YoeB is a bacterial toxin, the ribonuclease of the YefM–YoeB toxin–antitoxin pair. The site addressed here was a face of its β-sheet together with the surrounding loops and C-terminal tail, where nonpolar side chains lie beside charged ones.

Target sequence: MRLVFSENAWDDYLYWQKTDKKMLTRINALIKEIQRTPFSGTGKPEPLKFALSGYWSRRIDREHRIVYKVVDNDLLIAQLRYHY

Starting minibinder, 90 residues: GLTKKKIKKFLVDFLMNFMSREIAEDIVDVLAENYDDEDLKNPERLEELAKWSDWIFEWIFQLLREAGAKEWLREAIRWRDRFIEMVKSN

The two are predicted to dock like this:
Amino acid sequence: MRLVFSENAWDDYLYWQKTDKKMLTRINALIKEIQRTPFSGTGKPEPLKFALSGYWSRRIDREHRIVYKVVDNDLLIAQLRYHY
Amino acid sequence: GLTKKKIKKFLVDFLMNFMSREIAEDIVDVLAENYDDEDLKNPERLEELAKWSDWIFEWIFQLLREAGAKEWLREAIRWRDRFIEMVKSN
């Protein structure tokens, strides 16, 4: 799948790149897994509901989640951290 | 008075507008692990809790903004206002 970051997700990615390389390595591995198997695998993937229908969430670690959506052959990354 | 149980219920109820109870509880537990009922009797700890809870609301606001869900974004902002009032008026 082609990988597409929202502005917020790109800011999240740069945050991890700057502050925590171990987290970034984990995120990179998770994104590659999602590209292969978007709806099953690591981090208990679950669909979001209602106004957020079409988005999925997986746990990155205890405190952070990746939020993403598959549209055609695009994997849209919406968020990669809780903000604060 | 204001308890950890009431705070968790409010935040879980809010998040369940967008996700399963299991996800909502998982997220709220990240916040709640740092506080107990004794902490909630301290005004400075209550203010800190309100600031920490902002990441839950901002997380949802950003997703709703990305989804183009403007009506839901306005509703979510009202949920945050009610939460802040509940905490401040305990």

All structures and binding effects described here were computed by a structure prediction model, and none was tested at the bench.

In the starting complex, the binder's helix 2 faced the charged part of the site, around YoeB's Glu46, Arg59 and Arg65. Helix 4 lay across YoeB's Leu52 and Val67 and reached Tyr82 in the tail. Each step was made on the incumbent, the best design up to that point, and compared with it.

The first step was Met19→Asp, in the binder loop preceding helix 2, where the methionine only grazed YoeB's Leu48 and Lys49. Predicted binding was far weaker, and the starting design stayed. The variant could not be placed reliably on the target. Such sparse contacts hardly explain the loss, though a charge may have been unwelcome there, or the methionine may have supported the loop.

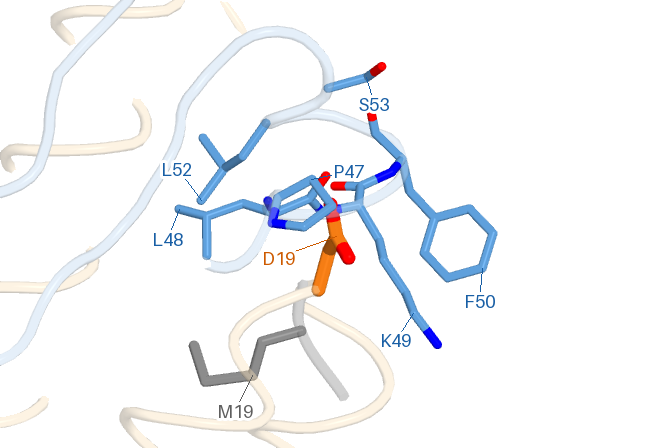
Met19→Asp laid onto the earlier pose near YoeB's Leu48, Lys49 and Leu52, with the old side chain gray, the new one orange and target residues blue. The close-ups each come from a single predicted structure, whose polar contacts are dashed; some don't hold up in repeat predictions, and the text doesn't count them.

Leu64→Asn replaced a helix 4 leucine that rested against YoeB's Leu52. It came out behind in the prediction and was dropped. No dependable complex emerged, but a polar amide was probably a poor substitute in a contact between two leucines.

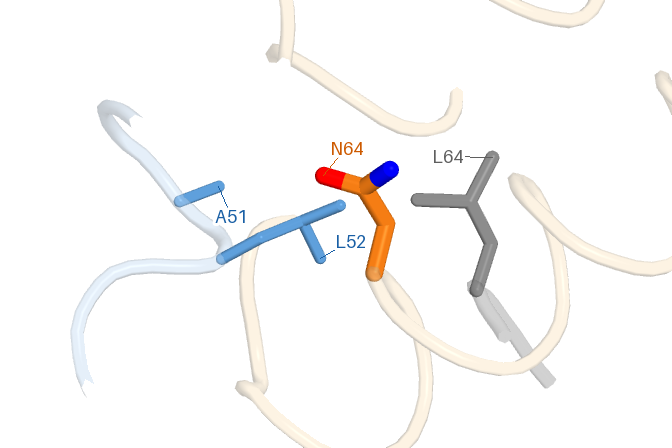
Leu64→Asn beside YoeB's Ala51 and Leu52.

The next step combined Leu63→Met and Leu64→Phe. Both leucines touched YoeB's Leu52, and Leu63 also met the target's Val67. The pair was predicted to diminish binding greatly, so both leucines stayed. The binder's placement became uncertain. A longer chain and a bulky ring may have fitted this patch badly despite being nonpolar, although neither could be blamed individually.

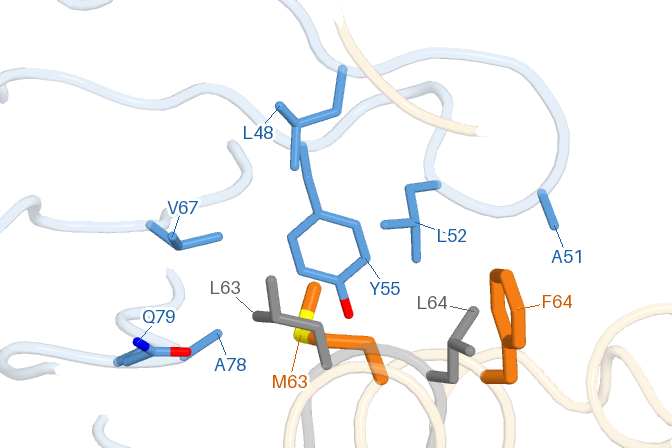
Leu63→Met and Leu64→Phe near YoeB's Leu52, Tyr55 and Val67.

In helix 2, Ile23→Met altered a residue lying against YoeB's Glu46 and Arg65. The variant was predicted to bind more tightly and became the incumbent. Methionine kept the Arg65 contact and reached the target's Leu48 and Ser57, suggesting that an unbranched, flexible chain could enter space that isoleucine could not.

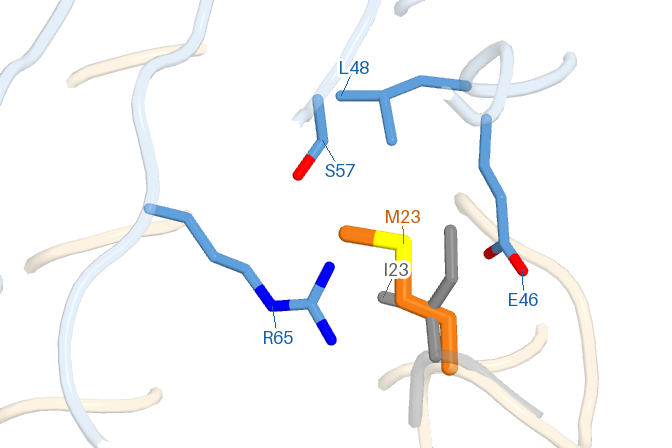
Ile23→Met among YoeB's Glu46, Leu48, Ser57 and Arg65.

One turn along, Asp26→Leu replaced an aspartate that formed salt bridges with YoeB's Arg59 and Arg65. The modelled interface deteriorated, and the aspartate was retained. Leucine only brushed the two arginines, and presumably offered too little to make up for the lost charge pairing.

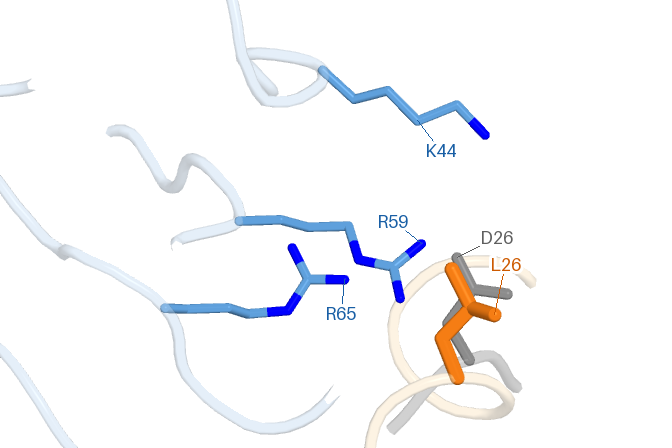
Asp26→Leu facing YoeB's Arg59 and Arg65.

Glu66→Leu changed a helix 4 residue in marginal contact with YoeB's Ser6, Tyr55 and Ala78. Predicted binding was stronger, and the replacement was carried forward. Leucine settled against those same residues, while the binder's Ile27 gained contact with the target's Arg65, and its Trp59 with the target's Val67. An aromatic ring and a methyl group likely made better neighbours for leucine than for a carboxylate, which is costly to remove from water.

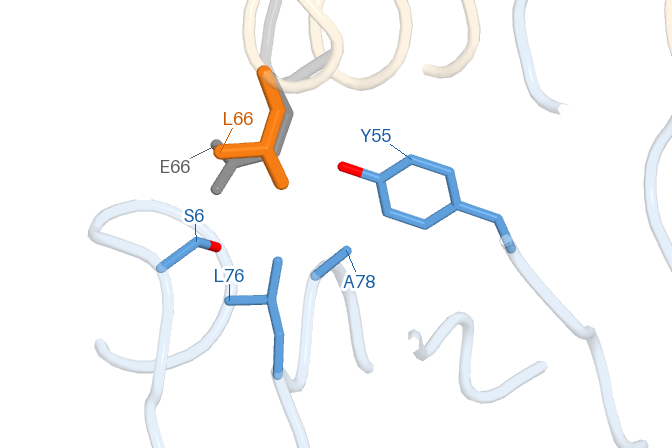
Glu66→Leu beside YoeB's Ser6, Tyr55, Leu76 and Ala78.

Trp55→Gly removed a helix 4 side chain that leaned on Tyr82 and Tyr84 in YoeB's tail. This variant came out ahead in the prediction and took over as incumbent. Glycine itself scarcely reached the target's Tyr82 and His83, but the binder's Trp52 and Ile56 gained backbone hydrogen bonds to Tyr82, and Ile56 also packed against it. The bulky indole may have been preventing a closer fit between helix and tail.

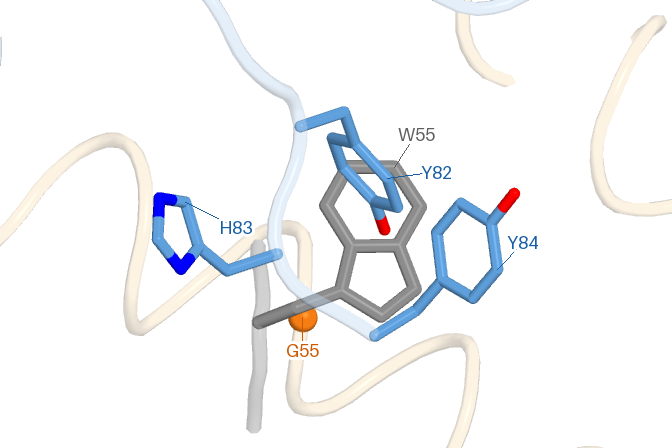
Trp55→Gly next to YoeB's Tyr82, His83 and Tyr84.

Back in helix 2, Ile27→Tyr replaced a residue touching YoeB's Arg65. The variant was predicted to bind more weakly and was set aside. Tyrosine kept that contact and added the target's Tyr82, against which the binder's Trp52 now packed too. The contacts did not explain the result; perhaps the rigid ring or its hydroxyl was awkward to accommodate.

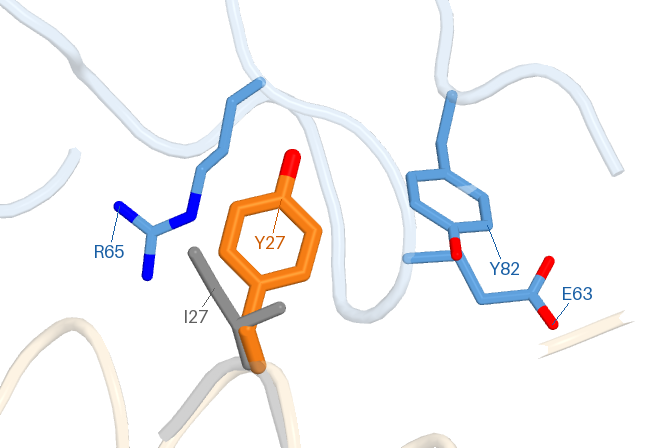
Ile27→Tyr near YoeB's Glu63, Arg65 and Tyr82.

Ile56→Met concerned the helix 4 residue that both packed against YoeB's Tyr82 and shared a backbone hydrogen bond with it. Predicted binding was about the same, and isoleucine stayed. Methionine preserved both interactions, so either nonpolar chain seemed adequate.

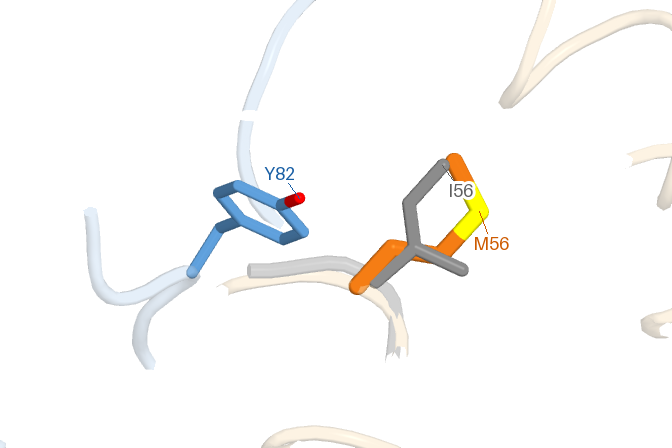
Ile56→Met beside YoeB's Tyr82.

Gln62→Thr, also in helix 4, replaced a glutamine hydrogen-bonded to YoeB's Gln79. It came out roughly level in the prediction and was not adopted. Threonine lay against the target's Asn8 and Gln79 without that bond, and the binder's Trp59 lost its own hydrogen bond to Gln79. Either these bonds contributed little or the new packing offset them.

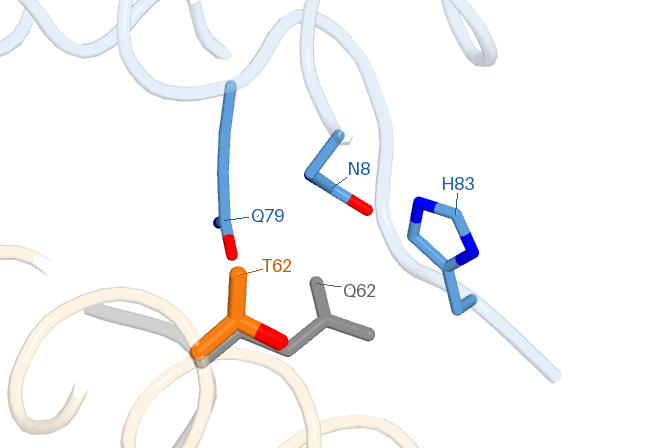
Gln62→Thr near YoeB's Asn8, Gln79 and His83.

Ile27→Met and Trp52→Lys were made together. The isoleucine touched YoeB's Arg65, while the tryptophan, in helix 4, rested on the target's Tyr84 and had a backbone hydrogen bond to Tyr82. The modelled interface improved, and both replacements entered the incumbent. Met27 spanned the target's Arg65 and Tyr82, and Lys52 kept the interactions the tryptophan had made. The binder's Val30 gained contact with YoeB's Glu63, while its Gln62 lost the hydrogen bond to Gln79. Methionine may have reached Tyr82 more comfortably than tyrosine had, but its contribution could not be separated from the lysine's.

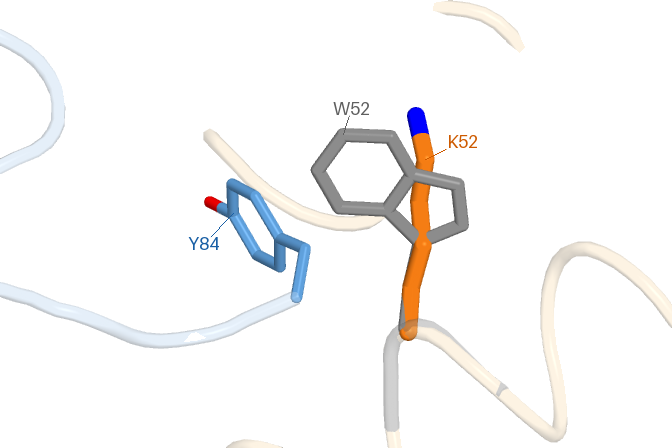
Trp52→Lys beside YoeB's Tyr84.

Another paired step was Trp59→Ile with Gln62→Asn. The helix 4 tryptophan covered YoeB's Arg65, Val67, Gln79 and Tyr82, and the glutamine touched the target's Asn8. Predicted binding hardly changed, leaving the incumbent in place. Ile59 met YoeB's Tyr82 and His83, Asn62 stayed on Asn8, and the binder's Asp54 gained packing and a hydrogen bond with His83. Meanwhile Met27 lost contact with the target's Arg65, and Leu63 with its Gln79. Gains along the tail may have balanced losses on the sheet.

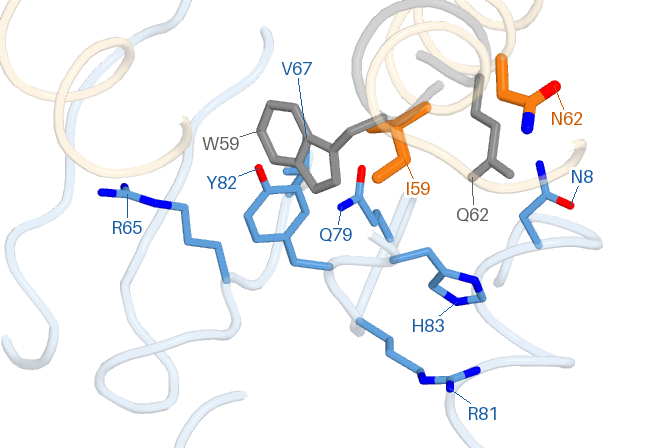
Trp59→Ile and Gln62→Asn among YoeB's Asn8, Arg65, Val67, Gln79, Tyr82 and His83.

Ile60→Lys changed a helix 4 residue that lightly touched YoeB's Leu52. The variant came out far behind in the prediction and was discarded. Lysine skimmed the target's Leu48 and Leu52; the binder's Met27 lost its contact with Tyr82, and Gln62 regained its hydrogen bond to Gln79. These shifts seemed small for so large an effect. Plausibly the cost lay in placing a charge among nonpolar groups, or in disturbing the binder's own packing.

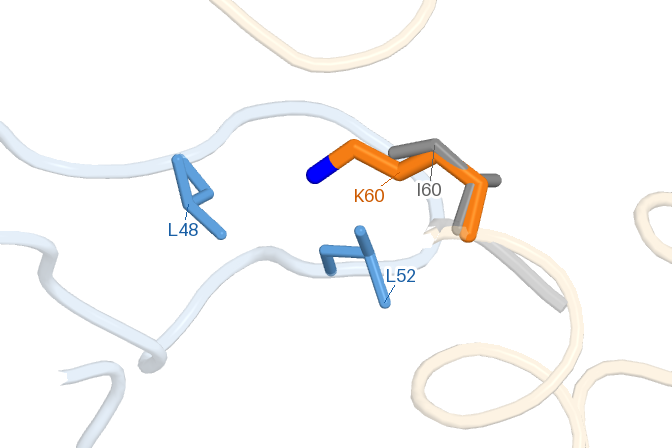
Ile60→Lys near YoeB's Leu48 and Leu52.

Met19→Arg returned to the loop methionine at the edge of YoeB's Leu48 and Lys49. This variant was predicted to bind far more weakly, and methionine remained. There was no trustworthy arrangement to inspect. Since aspartate had fared similarly, the position probably needed an uncharged side chain, or methionine's particular shape.

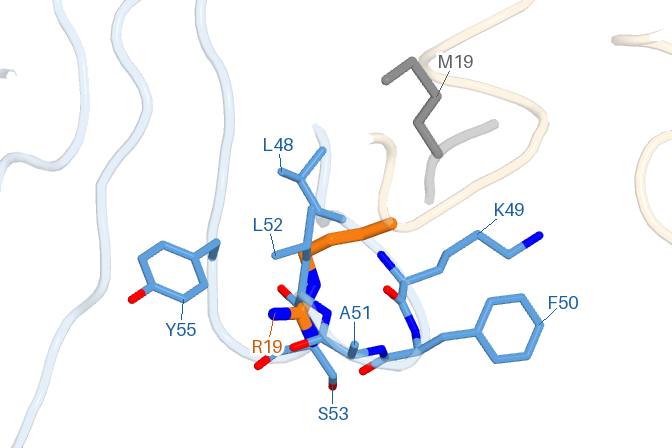
Met19→Arg laid onto the earlier pose near YoeB's Leu48, Lys49, Phe50 and Leu52.

Gln62→Arg put a long, basic side chain where glutamine touched YoeB's Asn8. Predicted binding was essentially unchanged, and the incumbent stood. Arginine packed against the target's Asn8, Gln79 and His83, hydrogen-bonded to the latter two and formed a salt bridge with its Asp12. These added interactions may only have repaid the cost of ordering and dehydrating a flexible, charged chain.

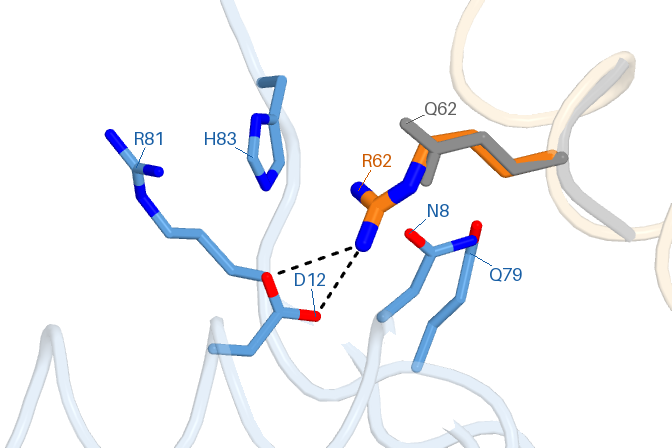
Gln62→Arg among YoeB's Asn8, Asp12, Gln79 and His83.

Glu22→Trp and Asp26→Gly replaced two acidic residues of helix 2. The glutamate made glancing contact with YoeB's Lys44, and the aspartate was salt-bridged to the target's Arg59. The modelled interface deteriorated sharply, and neither replacement was kept. The binder had no well-defined position on the target. Loss of the salt bridge would agree with the Asp26→Leu result, but glycine might also have loosened the helix, and the tryptophan's share was unknown.

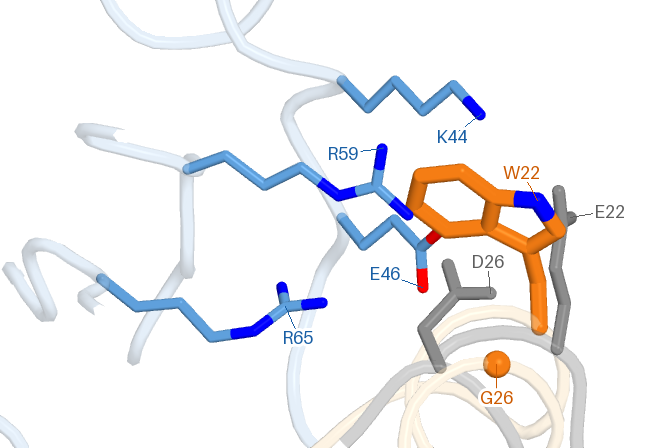
Glu22→Trp and Asp26→Gly laid onto the earlier pose near YoeB's Lys44, Glu46, Arg59 and Arg65.

The best design overall carried Ile23→Met, Ile27→Met, Trp52→Lys, Trp55→Gly and Glu66→Leu. It came out far ahead of the start in the prediction, with a confidently modelled interface.

Final sequence: GLTKKKIKKFLVDFLMNFMSREMAEDMVDVLAENYDDEDLKNPERLEELAKKSDGIFEWIFQLLRLAGAKEWLREAIRWRDRFIEMVKSN

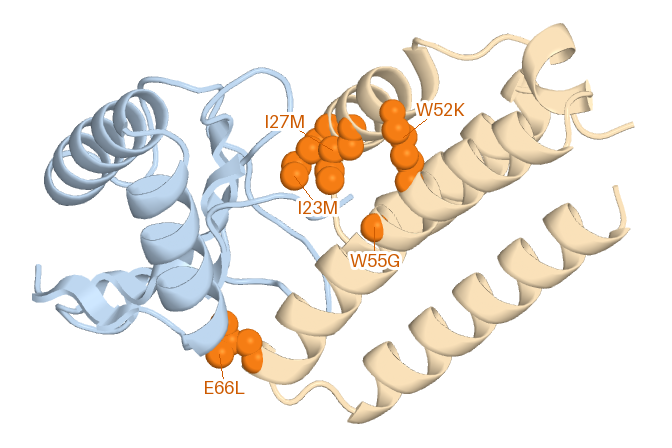
The final complex, with YoeB pale blue, the binder pale orange and the side chains that differ from the start as orange spheres.

Taken together, the predictions favored a binder with a well-fitted nonpolar face on helix 4: leucines at 63 and 64 against YoeB's Leu52, and another at 66 against its Tyr55 and Ala78. On helix 2 they favored a flexible methionine at 23 and an aspartate at 26 paired with the target's Arg59; methionine at 27 was favored in company with lysine at 52. At YoeB's tail they preferred glycine to tryptophan at binder position 55, with backbone hydrogen bonds from 52 and 56 to Tyr82 and either isoleucine or methionine at 56. The binder's Phe18 and Ser20, hydrogen-bonded to YoeB's Lys49 and Glu46 respectively, also belonged to the interface but were never varied. Position 62 was tolerant, and even the broadly contacting Trp59 could give way to isoleucine alongside Asn62. The predictions disfavored charge at 19, lysine at 60, tyrosine at 27, disruption of the leucine pair and loss of the acid at 26. Positions 19 and 60 carried a wider caution: a residue with little target contact could still matter greatly to predicted binding.